The target was an AraC family transcriptional regulator from Paenibacillaceae.

Target sequence: MAFFQDFLTQSAALFQHKKAESDHITSFVFDYVNRHFGSDLSLDIVSAKLNITGAYLSTYFKEKTGTTFTDYINSVRMSKAMELLKDTDLKIQDIAQLVGYYNVASFNRVFKKHSGLTPSEFRRTGSSTD

Starting nanobody binder, numbered sequentially along the chain: QVQLQESGGGVVGPGGSLRLACAFSGRISSILQLAWFRQTPGEERDFVAAIQFASGGTSYGDFVEGRFTITRDNAKNTVNLQMNFLKPEDTADYYCAALAYTSRGSLSLYWGQGTQVTVSS

Predicted complex (target, then binder):
């Protein structure tokens, strides 16, 4: 379980291991999202960088990866939030801001949907092995 | 390794202005965002502003209310915080931070030593 979660939540590491086998569109998306997760991200922005339409990118990305563009962005943002929750004592609202959410309420909903825990609950679990 | 050094803090009257600077060096290519935080004694650090390293997109804490502007000078490797219309509530230690990937690919937050801003009545 933790093994599989680590693989899914470390998109940068996944990107490095998969780069030789991925096509240039999915490789670009992986790299771009992992370097820009704190920014506004949309199909329009990313597809323009690739000189393709948003509609084409949406279909292509889903077909190649099995996940929607939006779900991928959220998964990367949640992975980075989990790292910050464990490694810093920043306020939860400030972590939300750093990973690209306008307000903490939206962040909390997405975080609980993806992890099953609130951010505060998740942070507490990291102290169990010390 | 990212190194950060703040400067520009000081004492100013209410309604005044200050410009903070942060020189960054080291593994600059690993930087994703540069940010300013502030801290008063006995309290947690509060987010002030951030700038995306590649795109230049900015974000601000709610309390800023349009009074501060974060900018980056690529030629000098500095990130600056222009602070206008300062209030006594803005009195704090101000810290520069860099959000960056480590060489192992994990995310880390690097901190400077801080610079004091005092807004005295």
């Amino acid at each position: 379980m933790a093994f599989f979660q680590d693989f899914l939540t470390q998109s940068a590491a996944l990107f490095q291991h998969k780069k030789a086998e991925s096509d240039h569109i999915t490789s670009f998306v992986f790299d771009y999202v992992n370097r820009h997760f704190g920014s506004d991200l949309s199909l329009d922005i990313v597809s323009a960088k690739l000189n393709i339409t948003g509609a084409y990118l949406s279909t292509y990305f889903k077909e190649k990866t099995g996940t929607t563009f939006t779900d991928y962005i959220n998964s990367v943002r949640m992975s980075k939030a989990m790292e910050l929750l464990k490694d810093t004592d920043l306020k939860i609202q400030d972590i939300a801001q750093l990973v690209g959410y306008y307000n903490v309420a939206s962040f909390n909903r997405v975080f609980k949907k993806h992890s099953g825990l609130t951010p505060s609950e998740f942070r507490r679990t990291g102290s169990s092995t010390d | 390794q990212v190194q950060l050094q703040e400067s520009g803090g000081g004492v100013v009257g209410p309604g005044g202005s200050l410009r903070l600077a942060c020189a960054f060096s080291g593994r600059i290519s690993s930087i994703l965002q540069l940010a300013w935080f502030r801290q008063t004694p006995g309290e947690e650090r509060d987010f002030v502003a951030a700038i995306q390293f590649a795109s230049g997109g900015t974000s601000y804490g709610d309390f800023v209310e349009g009074r501060f502007t974060i900018t980056r000078d690529n030629a000098k490797n500095t990130v600056n915080l222009q602070m206008n219309f300062l209030k006594p509530e803005d009195t704090a230690d101000y810290y520069c931070a860099a959000l960056a990937y480590t060489s192992r690919g994990s995310l880390s937050l690097y901190w400077g030593q801080g610079t004091q801003v005092t807004v005295s009545s």

All structures and effects on binding described here were predicted computationally, not measured.

The first candidate carried L99N in the binder's CDR3, and predicted binding was sharply reduced. L99 had packed against target F37, whereas the variant could not be placed on the target with confidence. A polar amide was probably a poor substitute for leucine against an aromatic ring. The starting design remained the parent.

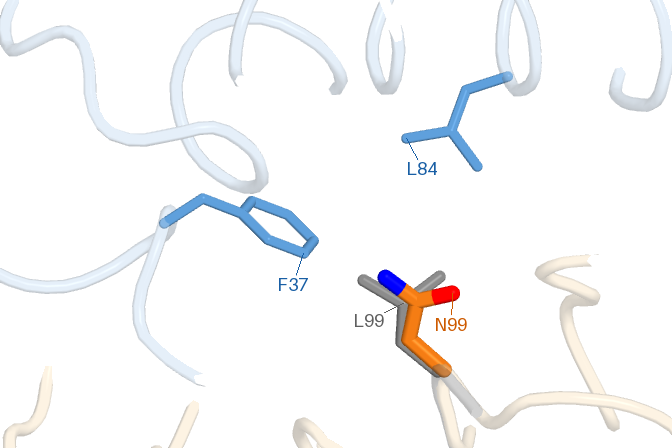
L99N overlaid on the parent's pose near target F37 and L84, with the old side chain in gray, the new one in orange and target residues in blue. In every panel, a dashed line is a polar contact in that particular model; only those that persist from model to model count as bonds in the text.

With A54L in CDR2 and L109T in CDR3, the modelled interface deteriorated severely, and neither edit was kept. A54 had only grazed target H36, while L109 had rested on target T88 and L90. No reliable binding mode emerged. The smaller, more polar threonine may have weakened that packing, but its effect could not be separated from that of A54L.

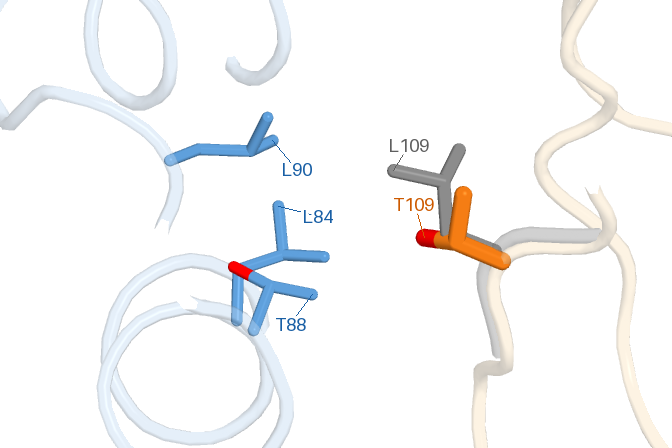
L109T overlaid on the parent's pose, with target L84, T88 and L90.

Y101E in CDR3 improved predicted binding. The tyrosine had hydrogen-bonded to the backbone of target N34 and to target K80, against which it also packed. Glutamate exchanged these contacts for a salt bridge with target R35, suggesting that a negative charge suited this basic patch better than an aromatic ring. This candidate became the parent.

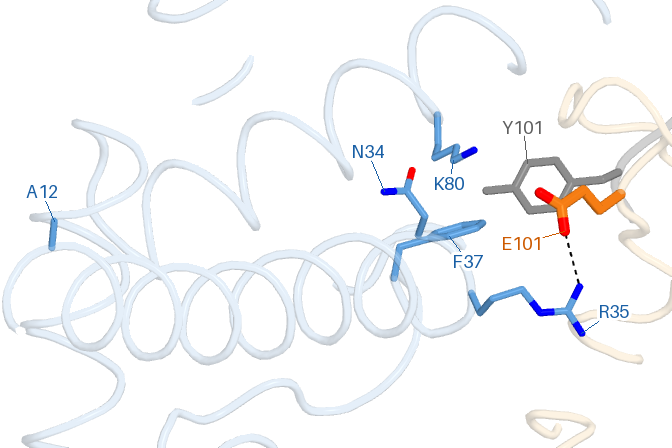
Y101E with target N34, R35, F37 and K80.

The CDR3 edits L99Y and G105D together gave much lower predicted affinity and were discarded. In the parent, L99 lay against target F37 and G105 made only marginal contact with target K80. The variant's placement was uncertain. Tyrosine may have been too bulky, or the loop may have needed glycine's flexibility.

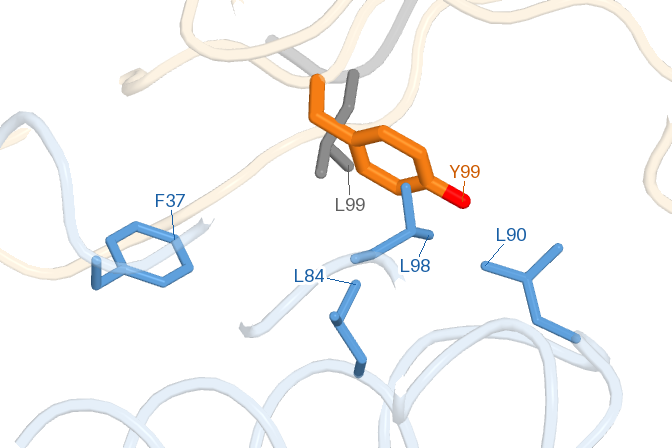
L99Y with target F37, L84, L90 and L98.

Predicted binding was essentially unchanged by L99I with L109F, both in CDR3. Binder residue 99 shifted its packing from target F37 to L98, and F109 covered target T88 and L90 as leucine had. Both positions remained hydrophobic, which plausibly explained why the pair was tolerated. The parent was retained.

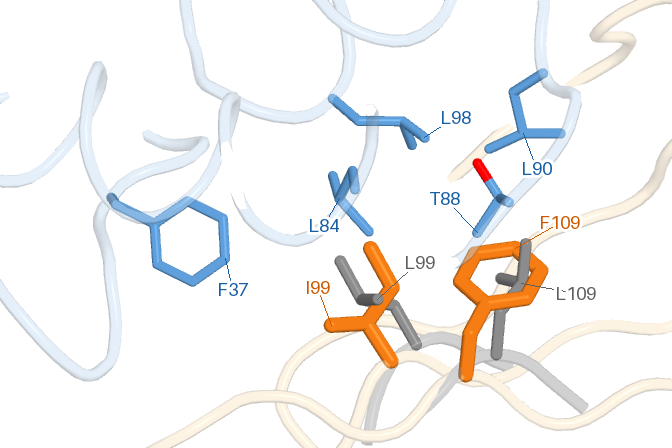
L99I and L109F with target F37, T88, L90 and L98.

L32Q in CDR1 caused a large reduction in predicted binding and was dropped. Leucine had packed against target R35 and F37, whereas glutamine only brushed these residues and target N34. The loss of close packing, with no polar bond to replace it, was the likely cause.

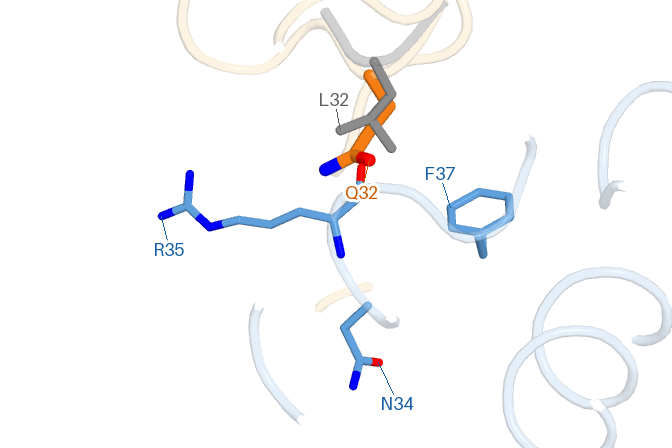
L32Q with target N34, R35 and F37.

When Q52D in CDR2 was combined with S106R in CDR3, the modelled interface improved. Q52 had packed on target G38 and S39 and hydrogen-bonded to S39. The shorter aspartate kept a bond to S39, while also bonding to and packing against target H36. S106 had scarcely reached target E83, but arginine lay along it and formed a salt bridge with target D87, complementing this acidic stretch of helix. Binder F47, in the framework, also gained contact with target L98. Either edit could have contributed, and both passed into the new parent.

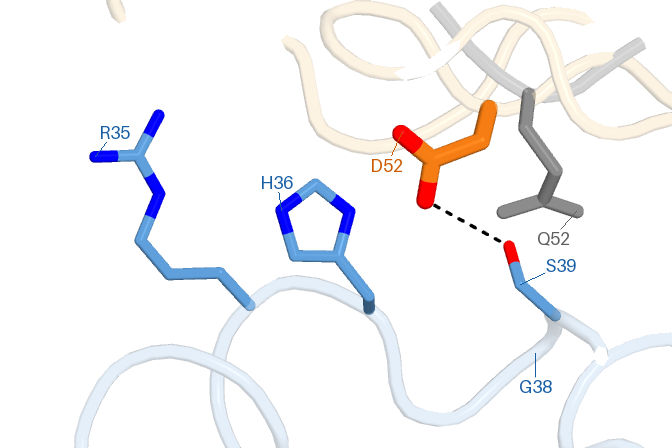
Q52D with target R35, H36, G38 and S39.

Predicted affinity was far lower for the candidate bearing L32P and D52E, which was set aside. The parent's L32 had packed on target F37, and its D52 had hydrogen-bonded to target H36 and S39. The variant had no dependable pose from which to read contacts. Proline restricts the backbone and may have distorted CDR1, although the longer acid at 52 could also have mattered.

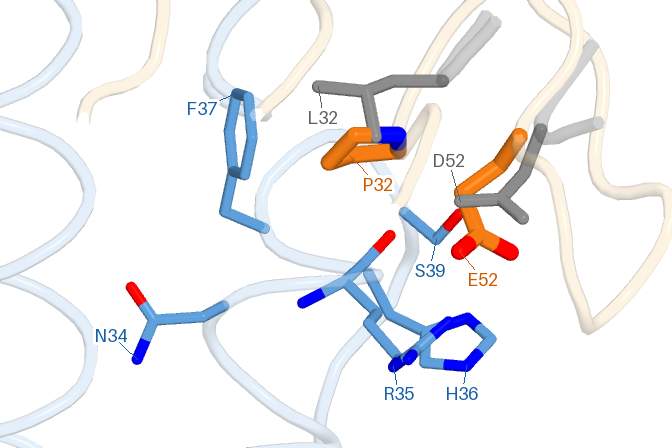
L32P and D52E with target R35, H36, F37 and S39.

L32I with D52S also reduced predicted binding greatly, so the parent stood. Isoleucine maintained packing on target F37 and added target R35, while serine kept a hydrogen bond to target S39 but lost contact with H36. New hydrogen bonds from the backbone of binder S29 to target R35, and from binder S55 to target S39, did not compensate. Losing H36 may have been costly, though isoleucine's different branching could not be ruled out.

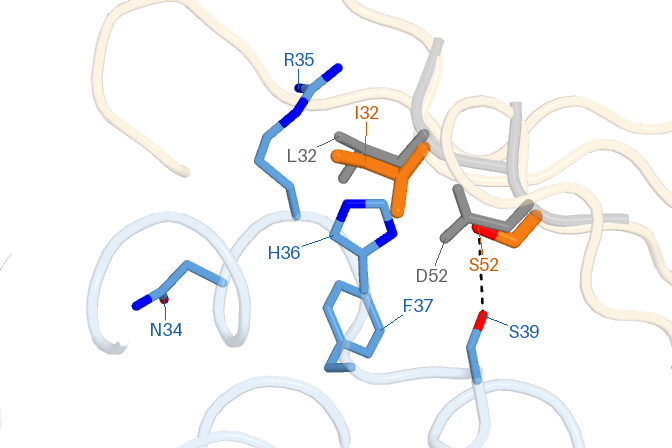
L32I and D52S with target R35, H36, F37 and S39.

On its own, D52E lowered predicted affinity and was not adopted. Like aspartate, glutamate hydrogen-bonded to target H36 and S39 and packed on H36, so the contacts did not explain the decline. Its extra methylene may have made the same bonds harder to accommodate. The decline was smaller than when L32P accompanied it, suggesting that proline had carried a cost of its own.

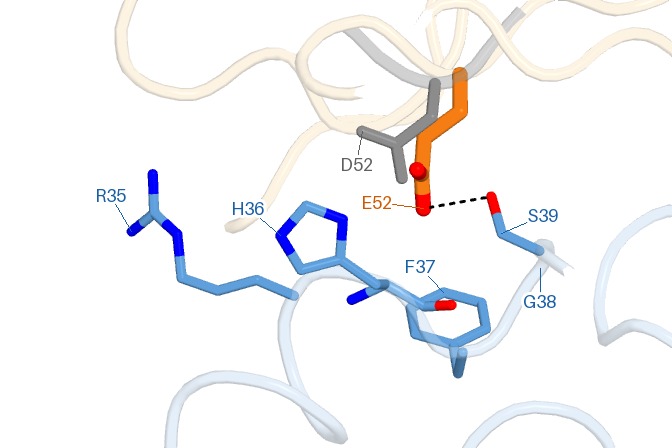
D52E with target H36, G38 and S39.

The modelled interface deteriorated sharply with L32A and the reversion D52Q, and the parent was kept. Alanine made no lasting target contact where leucine had met target F37. Glutamine packed on target G38 but lacked aspartate's bonds to H36 and S39. Binder F47 also left target L98. Binder E101 gained a salt bridge with target K80, and binder D46 no longer sat near the like-charged target D94, but these changes apparently could not offset the losses.

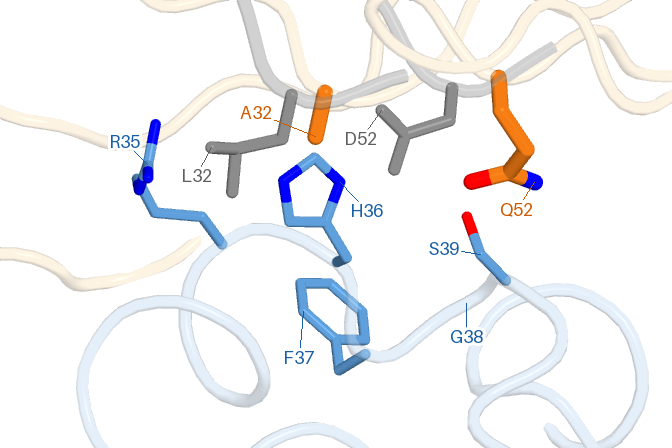
L32A and D52Q with target H36, F37, G38 and S39.

Pairing L99I with L107F in CDR3 reduced predicted binding, and neither edit was carried forward. Residue 99 again moved from target F37 to L98. L107 had packed on target F37, K80 and L84 and made a backbone hydrogen bond with target E83. Phenylalanine packed on K80, E83 and L84 but lost F37 and that bond. Binder L32 also left target F37, and binder R106 lost its salt bridge with target D87. Since L99I had been tolerated in another pairing, the ring at 107 was the likelier cause.

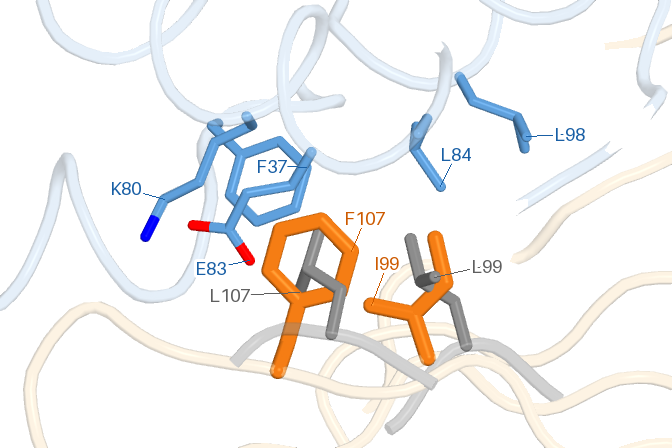
L99I and L107F with target F37, K80, E83, L84 and L98.

The neighbouring CDR2 edits A54E and S55L gave higher predicted affinity. A54 had been at the fringe of target R35 and H36, and S55 at that of target H36 and S39. Glutamate now formed a salt bridge with R35 and both bonded to and packed on H36, while leucine settled against target Y32 and H36. The longer side chains appeared to reach underused surface, matching charge to arginine and hydrocarbon to aromatic rings. Their separate contributions were unresolved, and this candidate became the parent.

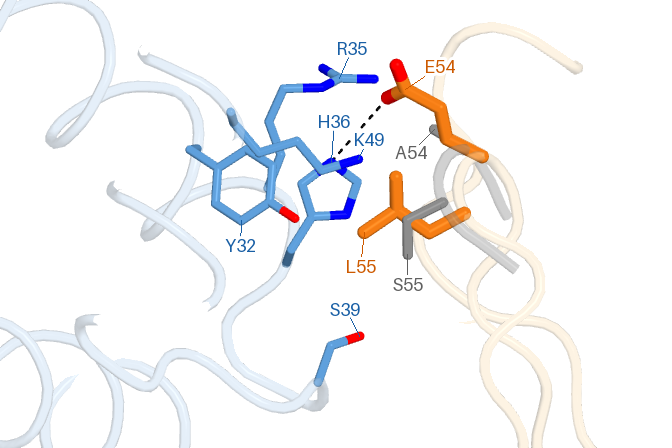
A54E and S55L with target Y32, R35, H36 and S39.

For A50L in CDR2 with L107W, predicted binding was reduced, and the parent was retained. L50 packed on target L98, which alanine had hardly reached, and the binder's own F37 joined it there. Tryptophan packed on target K80, E83 and L84 and hydrogen-bonded to E83, but lacked leucine's contact with target F37. Binder L32, R106 and L109 lost their respective contacts with target F37, D87 and T88. The large ring may have displaced CDR3, though A50L was not tested alone.

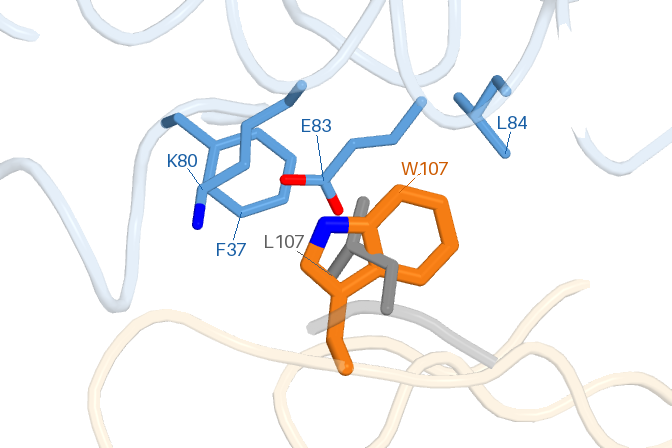
L107W with target F37, K80, E83 and L84.

D52N together with R106Y lowered predicted affinity, and both were discarded. Asparagine lost aspartate's hydrogen bonds to target H36 and S39, remaining only loosely beside S39. Tyrosine merely skimmed target E83 and could not replace arginine's salt bridge with target D87. Binder L55 also left target Y32, and binder Y60 lost its backbone hydrogen bond with target Q97. Removing either charge could have accounted for the result.

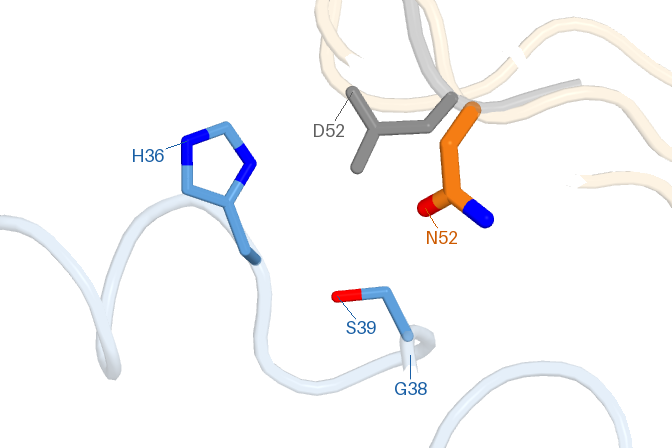
D52N with target H36, G38 and S39.

With L107Y alone, the modelled interface deteriorated, so leucine was kept. Tyrosine hydrogen-bonded to and packed on target K80, but gave up the packing on target F37 and L84 and the backbone bond with target E83. Binder S59 gained contact with target Y102, while the salt bridge from binder R106 to target D87 disappeared. Every aromatic residue tried at 107 had lost both target F37 and this bridge, suggesting that rings fitted the site poorly.

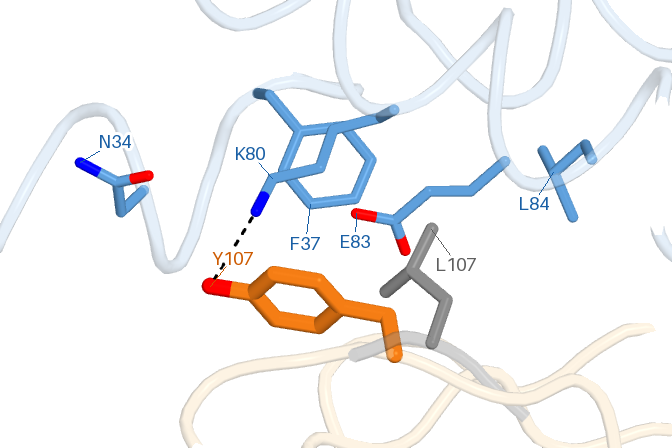
L107Y with target F37, K80, E83 and L84.

The CDR1 edits L32D and Q33F left predicted binding about the same and did not replace the parent. Aspartate preserved leucine's packing on target R35 and F37 and added a salt bridge with R35. Q33 had hydrogen-bonded to the backbone of target L98, whereas phenylalanine packed on target H36, F37 and G38. The backbone of binder S29 bonded to target R35, binder E101 paired with target K80, and binder L99 moved from target F37 to L98. However, binder E54 lost its salt bridge with target R35 and its hydrogen bond to H36. Gains and losses seemed to balance, with D32 perhaps taking over R35 from E54.

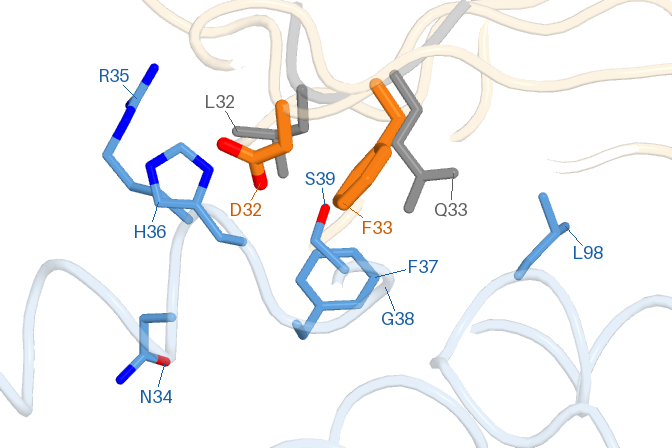
L32D and Q33F with target R35, H36, F37, G38 and L98.

The best design overall carried Q52D, A54E, S55L, Y101E and S106R. Its interface was modelled with confidence, and its predicted binding was greatly improved over the start.

Final sequence: QVQLQESGGGVVGPGGSLRLACAFSGRISSILQLAWFRQTPGEERDFVAAIDFELGGTSYGDFVEGRFTITRDNAKNTVNLQMNFLKPEDTADYYCAALAETSRGRLSLYWGQGTQVTVSS

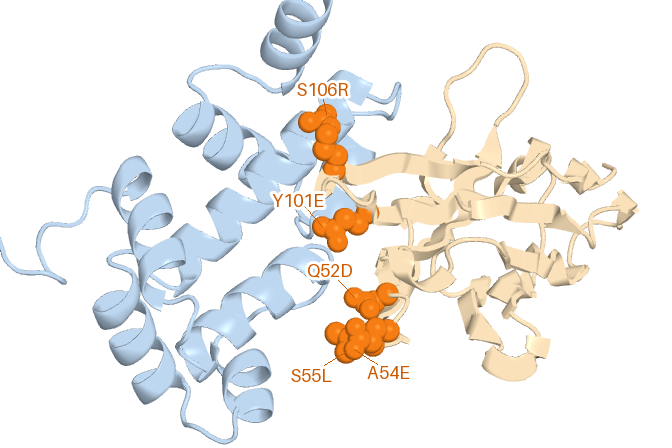
The final complex, with the target in pale blue, the binder in pale orange and side chains differing from the start as orange spheres.

Overall, the predictions favored aliphatic side chains around target F37, supplied by binder L32, L99 and L107. Binder framework residues F37 and W111, together with L109, covered target L90, while binder F47 covered target D94, Q97 and L98 and binder D46 paired with target K91. These framework positions were never varied.

Around this core, the predictions favored a short acid at binder 52 for target H36 and S39, glutamate at 54 for target R35 and H36, leucine at 55 for target Y32 and H36, and arginine at 106 for target E83 and D87, although each was introduced as part of a pair. Glutamate at 101 helped on its own, but held no steady target contact in the final model, where E54 paired with target R35.

The predictions disfavored asparagine at binder 99, aromatic rings at 107, a longer acid at 52 and glutamine at 32. Candidates that removed the charge at 52 also fared poorly, though always with another edit present. Leucine was the safest choice at 32, where the only tolerated replacement was an aspartate, accompanied by Q33F, that kept the packing and engaged target R35.